# Reshaping a minibinder against a DUF503 protein

The binder covers a surface made mostly of beta strands, bordered by a loop and part of a helix, on a DUF503 domain-containing protein from a Deltaproteobacteria bacterium. It is a 68-residue minibinder that lays two helices across this patch.

Target sequence: MFVGLVKMSVYIPEGHSLKEKRRILNIIKDRVRNKMNIVVAEVGEQDLWQRAELGFAVVSNDSSFVDSIVTKTTEMIEGIIPGHIIDRKYEIISF

Starting binder: SESPYSLVSERLFRLFDRLQDARERLRASPSSPAAREEFREQARQLQREQELYIREAEEEEEERRRRQ

The two are predicted to dock like this:
């Protein structure tokens, strides 16, 4: 069994309040859920208006499937906020 | 009035947080059987929740197709 753990730091240039930040994050979360069946969570930087740390995980017995889903989900997030993924960390862990 | 996604998201956030904590503990003690078993348990719980989410989404999609 494999788990792919992804964390990414994103910049939110329209974030002039926590409400505006939440709106952008909800667009990401809803689209990723609807298109990929992946739940994206805010895992850090909750009190910053123009930054967020987002996380998601993929579990499968096929590591190539994990890699494919991670790639597609990352590309979808990039399409929503192009050029604003500041950093991405990805681990795949056997268990 | 809350969507089922909102409830699933909160549960999956907590499982993700626990899995990250278990990963850090395993990284600190790579040969600990207890740390490895904790990581396996958190990963199985996350997998189970994802499987339930996918099943519910498939059932909702089938329901919408019948309502055309």

All structures and binding outcomes here are computational estimates, and none has been measured. Each variant is compared with the baseline, the best design so far. Mutations are always in the binder, and target residues are labelled as such.

## F16V and R40E

Q: In helix 1, F16 lies against target L5, V43, G55, F56 and A57. In helix 2, R40 rests on target F95. What happens with valine at 16 and glutamate at 40?

A: The variant ranks better and becomes the baseline. V16 meets target A41, G55 and F56, E40 stays on target F95, and Q20 gains a hydrogen bond to the target V6 backbone. A smaller residue may let helix 1 settle differently, though neither mutation can be credited alone.

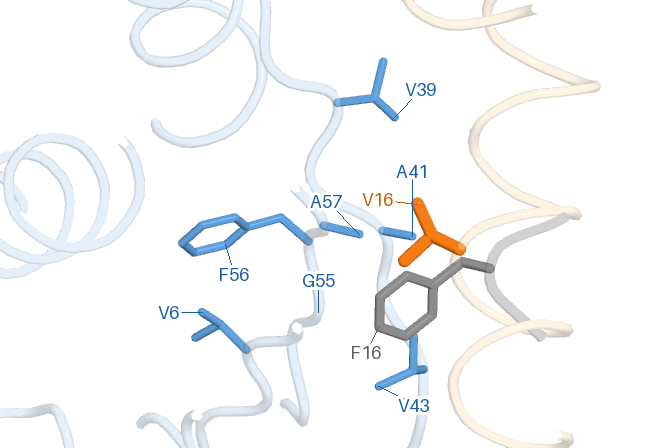
F16V near target A41, G55 and F56, with the old side chain gray, the new one orange and target residues blue. These views use one predicted model apiece and draw its polar contacts as dashes; the description keeps to bonds found in a majority of the models.

## Y5A and Q50H

Q: Y5, early in helix 1, grazes target R33, while Q50 in helix 2 hydrogen-bonds to the backbone of target A57 and V59. How do alanine and histidine fare in their places?

A: They rank far worse, and the binder cannot be placed reliably. Histidine may be unable to reproduce glutamine's hydrogen bonds, but losing the tyrosine could also contribute.

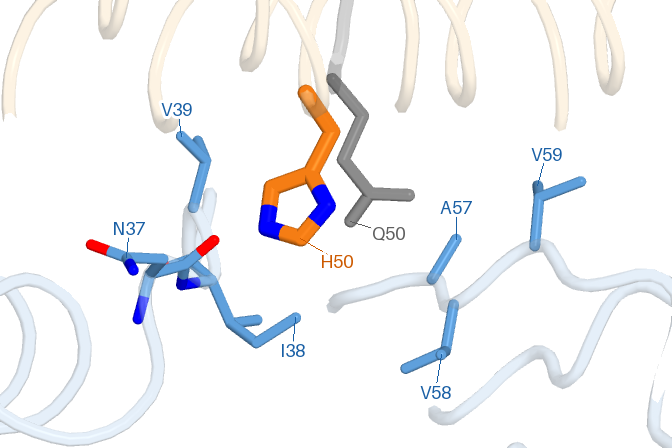
Q50H laid onto the earlier design's pose, near target N37, A57 and V59.

## E40H

Q: E40 leans on target F95. What does histidine do beside that aromatic ring?

A: The predicted effect is negative, so E40 stays. No dependable binding arrangement emerges, leaving no contacts to explain the result.

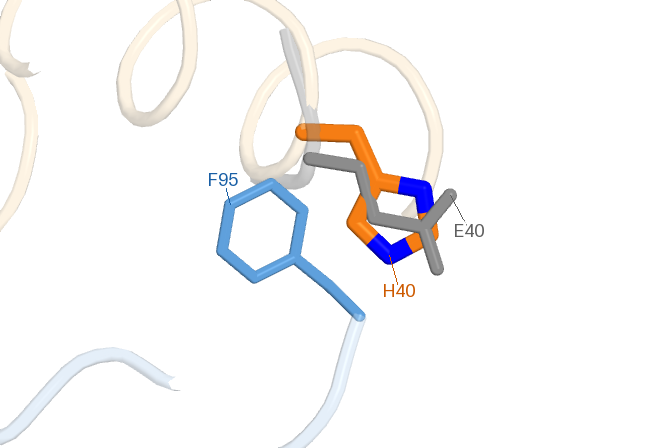
E40H beside target F95.

## L46E

Q: L46 in helix 2 sits against target V59. What if it becomes glutamate?

A: The variant underperforms by a wide margin in silico, and its position on the target is uncertain. A likely reason is the cost of stripping water from a negative charge beside a nonpolar side chain.

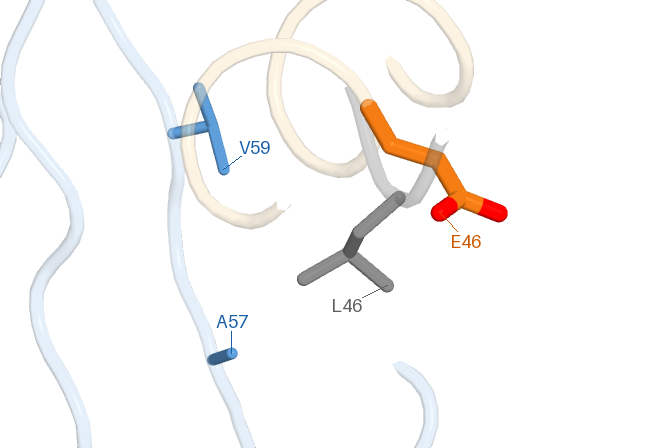
L46E overlaid on the earlier design's pose, with target A57 and V59.

## Y5K and D17R

Q: Along helix 1, Y5 brushes target R33 and D17 just reaches target V43. What follows from making both positively charged?

A: This pair outperforms the baseline in silico and is carried forward. K5 lightly contacts target N37, and R17 skims target A41, E42, V43 and Q46. Exchanging an acid for a base near target E42 may help, but such faint contacts cannot tell us which mutation matters.

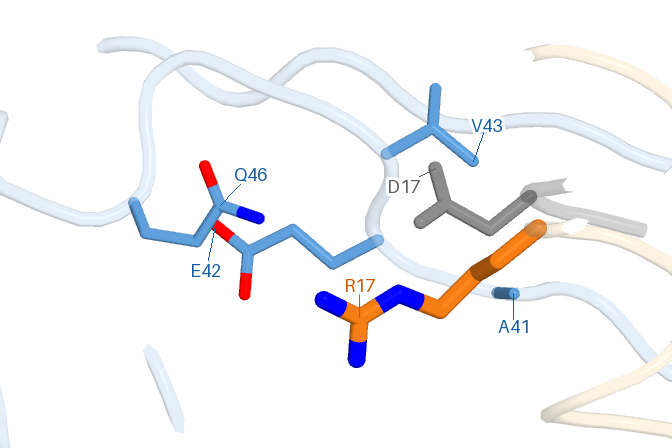
D17R with target A41, E42, V43 and Q46.

## Q20R

Q: Q20 in helix 1 hydrogen-bonds to the target V6 backbone. How does arginine, also a hydrogen-bond donor, compare?

A: It ranks far worse, with no trustworthy model of the complex. Perhaps a long, charged side chain fits poorly against this largely nonpolar stretch, especially near target K7.

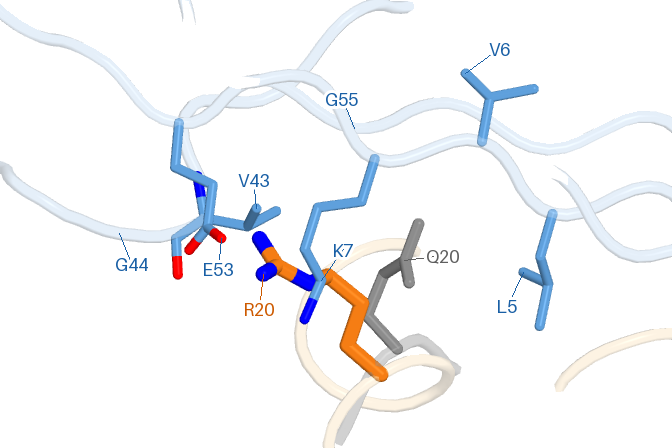
Q20R laid onto the earlier design's pose, near target L5, V6, K7 and V43.

## V16F and R23K

Q: V16 touches target A41 and F56. Farther along helix 1, R23 lies across target L5 and I93 and forms a salt bridge with target E91. Suppose phenylalanine returns at 16 and lysine takes 23?

A: The predicted effect is strongly negative, and the binder's placement becomes unclear. Lysine preserves the charge, so bulk at 16 or the loss of arginine's shape could be responsible.

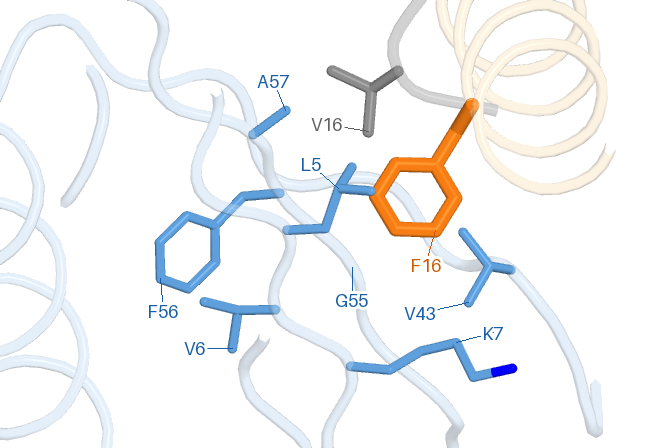
V16F among target L5, V43, G55 and F56.

## R27E

Q: R27 in helix 1 also forms a salt bridge with target E91. What does reversing its charge do?

A: The variant ranks worse. E27 puts a negative charge close to target E91, probably turning attraction into repulsion. A new contact between R17 and target V43 is evidently too little to compensate.

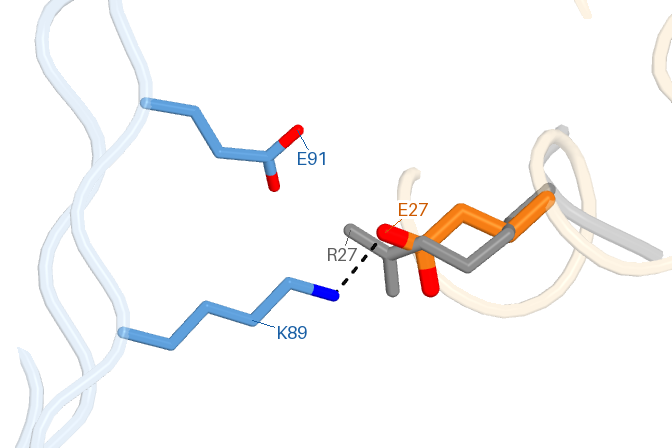
R27E with target K89 and E91.

## R23L

Q: R23 combines contact with target L5 and I93 with a salt bridge to target E91. What about a purely nonpolar leucine?

A: Leucine underperforms in silico. It touches the same target residues but cannot form the salt bridge. Placing a greasy group against the target's carboxylate without a polar partner may be the cost.

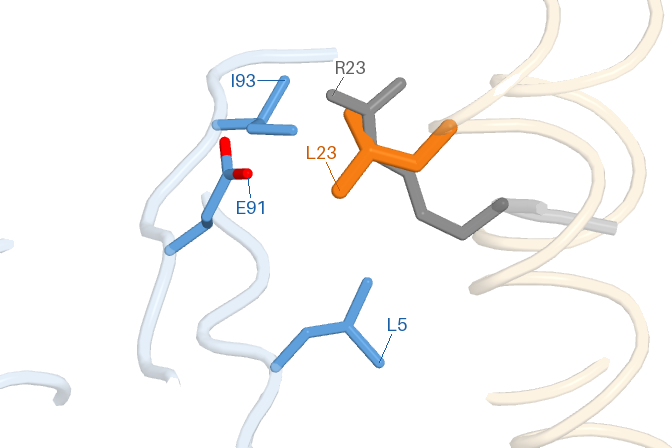
R23L beside target L5, E91 and I93.

## V16L

Q: V16 nestles against target A41 and F56. How does leucine, one carbon larger, compare?

A: The predicted effect is negative. L16 meets target F56 and A57, while L46 on the other helix loses contact with target A57 and V59. The extra bulk seems to displace a neighbour from the sheet.

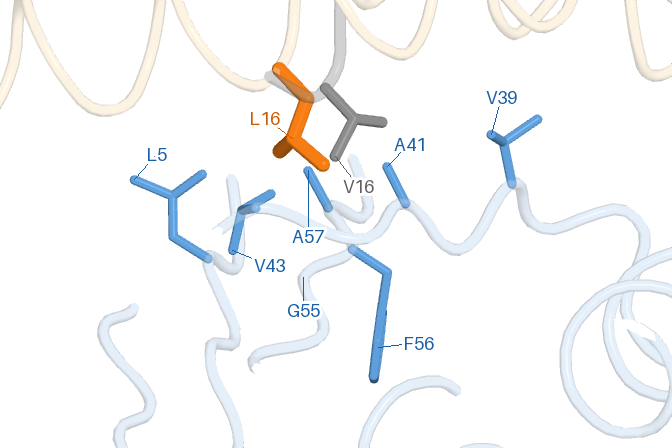
V16L with target A41, F56 and A57.

## R23N and A57Y

Q: R23 pairs with target E91, and the binder's own A57, in helix 2, only skims target N37. What comes of asparagine at 23 and tyrosine at 57?

A: Together they rank worse. N23 touches target L5 and hydrogen-bonds to target E91, while Y57 rests on target N37 and hydrogen-bonds to the target N34 backbone. The salt bridge disappears, as do contacts from position 23 to target I93 and from L46 to target A57. Either mutation might account for the decline.

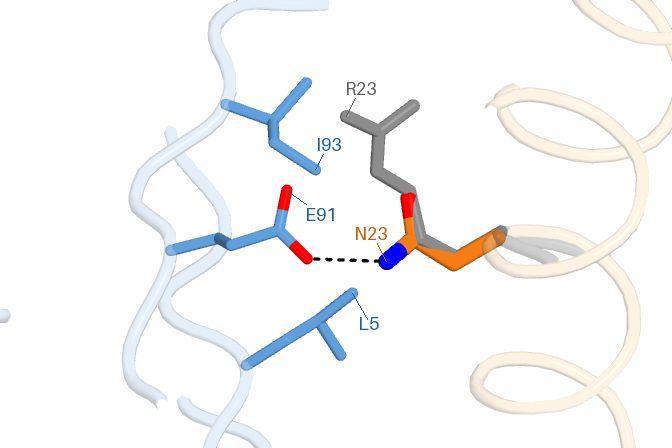
R23N near target L5, E91 and I93.

## Q47W

Q: Q47 in helix 2 contacts target M1 and V59. What does tryptophan bring here?

A: The variant underperforms heavily in silico and finds no convincing position on the target. The large, rigid ring may simply lack room.

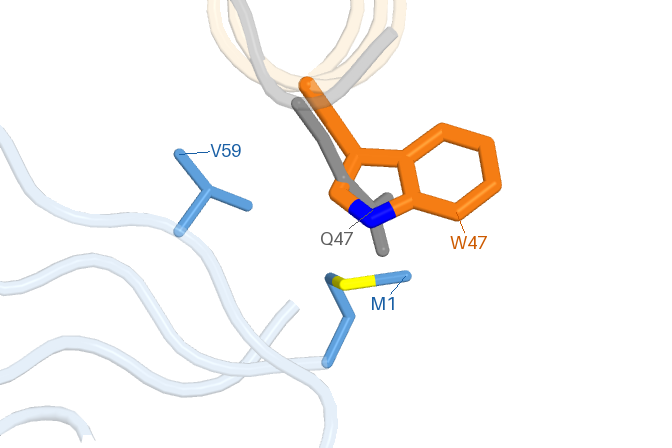
Q47W with target M1 and V59.

## V16Y

Q: V16 still sits on target A41 and F56. What if tyrosine supplies a ring and a hydroxyl?

A: It ranks worse. Y16 spreads over target A41, V43, G55, F56 and A57 and hydrogen-bonds to the backbone of target V6 and F56. However, Q20 loses its bond to target V6, E24 its salt bridge with target K7, and F13 its contact with target V39. One residue's gains apparently come at its neighbours' expense.

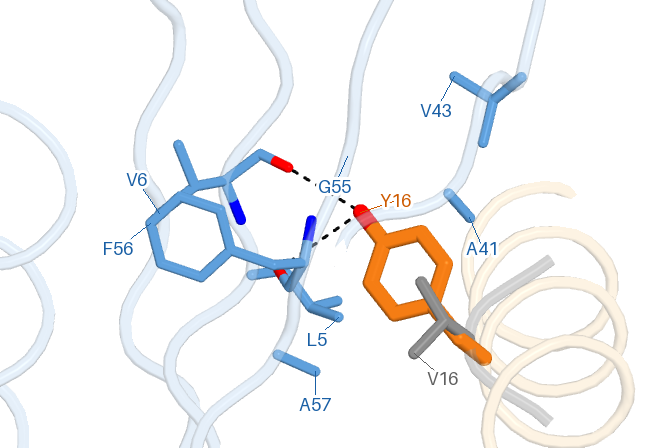
V16Y among target V6, A41, V43 and F56.

## F13D

Q: F13 in helix 1 covers target V39, V40 and A41. What happens when a small, charged aspartate replaces it?

A: The predicted effect is positive, and D13 joins the baseline. It retains only the contact with target A41, so packing does not explain the gain. Relief of crowding or attraction to nearby target K29 is possible.

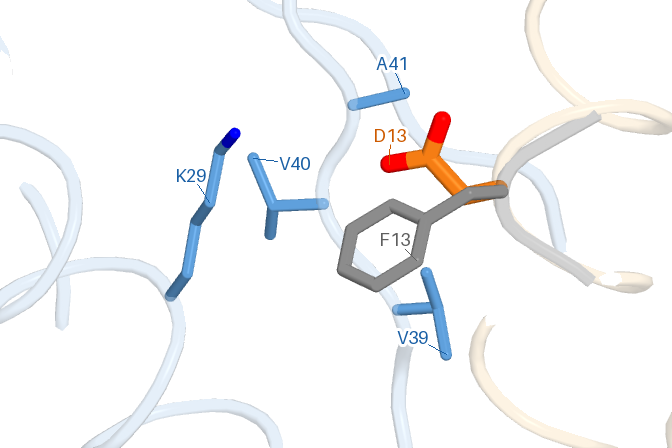
F13D with target K29, V39, V40 and A41.

## Q20F and L46H

Q: Q20 hydrogen-bonds to the target V6 backbone and touches target V43, while L46 lies on target A57 and V59. How do phenylalanine at 20 and histidine at 46 fare?

A: The variant outperforms in silico, and both mutations are kept. F20 contacts target L5, V6, K7, V43, G55 and F56, and H46 keeps leucine's partners. Among other shifts, Q50 gains a hydrogen bond to the target N37 backbone and V16 leaves target F56. Broad aromatic packing plausibly outweighs glutamine's lost bond, although the two mutations are not tested separately.

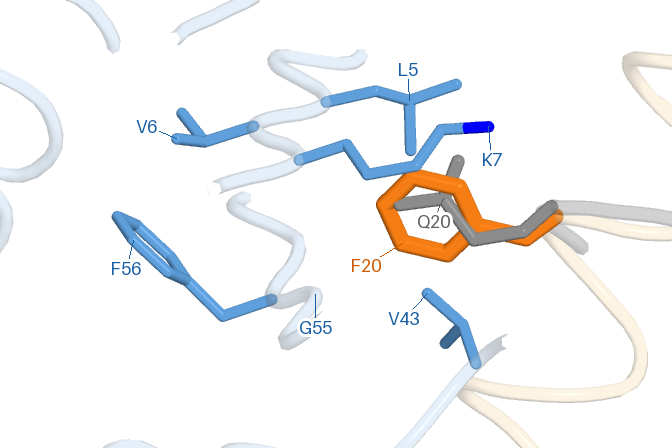
Q20F with target L5, V6, K7, V43, G55 and F56.

## R23Q

Q: On this baseline, R23 still contacts target L5 and I93 and pairs with target E91. What does neutral glutamine do?

A: It ranks about the same, and R23 stays. Q23 touches target L5 and hydrogen-bonds to target E91, suggesting that this design does not depend on a salt bridge from 23.

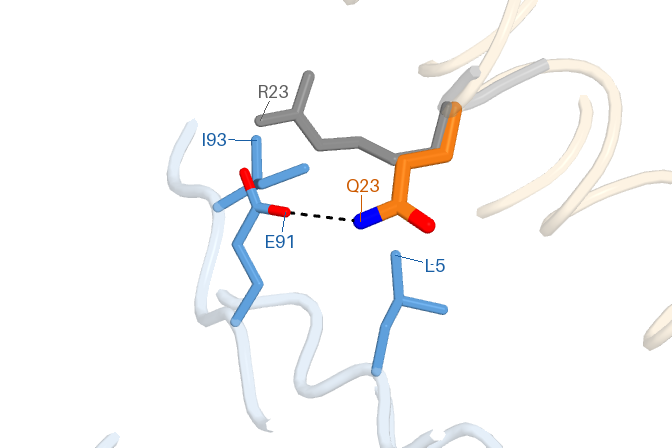
R23Q beside target L5, E91 and I93.

## L12N and R17Q

Q: L12 in helix 1 rests on target V39, and R17 brushes target A41, E42 and V43. What if both become amides?

A: The pair underperforms in silico. N12 stays on target V39, Q17 meets target V43, and S9 and D13 gain polar contacts with target K29. Meanwhile, F20 loses target V43 and H46 loses target V59. Poorer nonpolar packing or the missing charge at 17 may outweigh the new bonds.

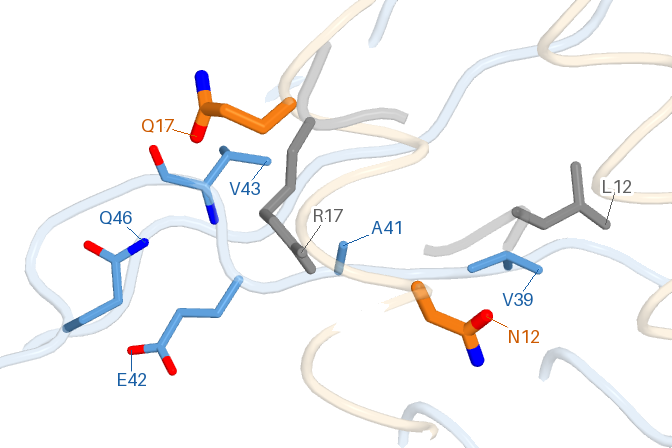
R17Q and L12N with target V39, A41, E42 and V43.

## A57D

Q: The binder's A57 makes only glancing contact with target N37. What does aspartate change?

A: The variant ranks better and becomes the baseline. D57 hydrogen-bonds to target N37, so a short polar side chain probably suits the amide on this loop.

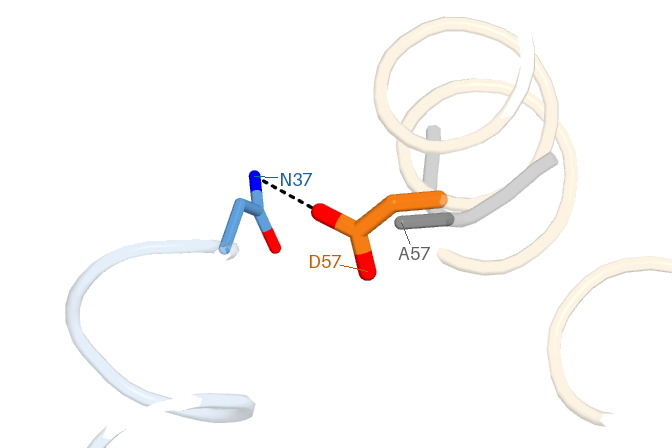
Binder A57D beside target N37.

## S9A and R23G

Q: S9 in helix 1 grazes target R33 and V39, while R23 engages target L5, I93 and E91. What follows from trimming them to alanine and glycine?

A: The predicted effect is roughly neutral, and the baseline stands. A9 settles against target R33, while G23 has no consistent partner. Either R23 is dispensable here or A9 offsets its loss.

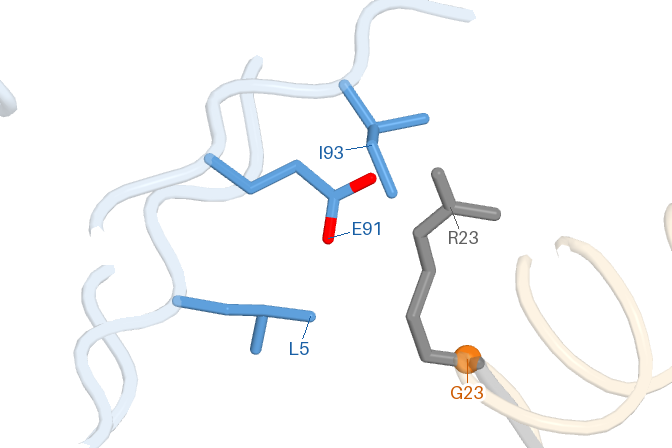
R23G with target L5, E91 and I93.

## The resulting design

The best design carries Y5K, F13D, F16V, D17R, Q20F, R40E, L46H and A57D. It ranks far better than the start, and its interface is predicted with confidence.

Final binder: SESPKSLVSERLDRLVRRLFDARERLRASPSSPAAREEFEEQARQHQREQELYIREDEEEEEERRRRQ

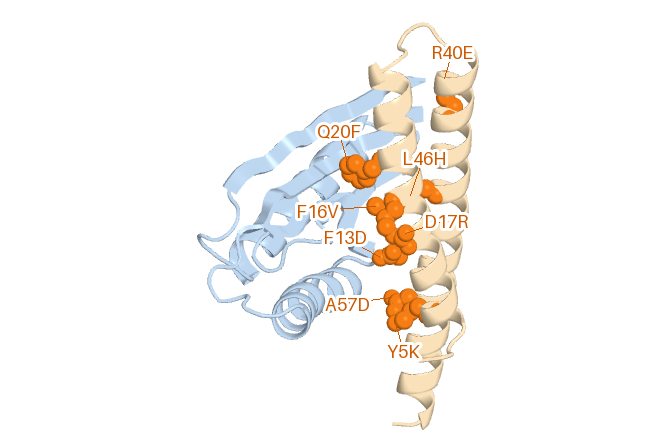
The final complex, with the target pale blue, the binder pale orange and side chains that differ from the start as orange spheres.

## What this target wants from a binder

The predictions favor well-fitted nonpolar packing across the sheet. On helix 1, L12 covers target V39, V16 meets target A41, L19 meets target L5, and F20 spans target L5, V6, V43, G55 and F56. Placement of bulk seems decisive: a ring at 20 belongs to an improved pair, whereas valine at 16 outranks both leucine and tyrosine, and aspartate outranks phenylalanine at 13. On helix 2, F39 lies against target V3, L5 and I93, E40 and A43 against target F95, H46 against target A57, and Q47 against target V59.

Around this centre, the predictions favor complementary polar groups: a positive R27 facing target E91, R17 beside target E42, and hydrogen bonds from Q50 and D57 to target N37, with Y53 resting on target R33 and N37. Position 23 is less settled, since leucine ranks worse on an earlier baseline while glutamine is tolerated on a later one.

The changes to avoid, by these predictions, are glutamate at 27 or 46, arginine at 20, histidine at 40, tryptophan at 47 and extra bulk at 16. New contacts are best judged alongside the ones they displace.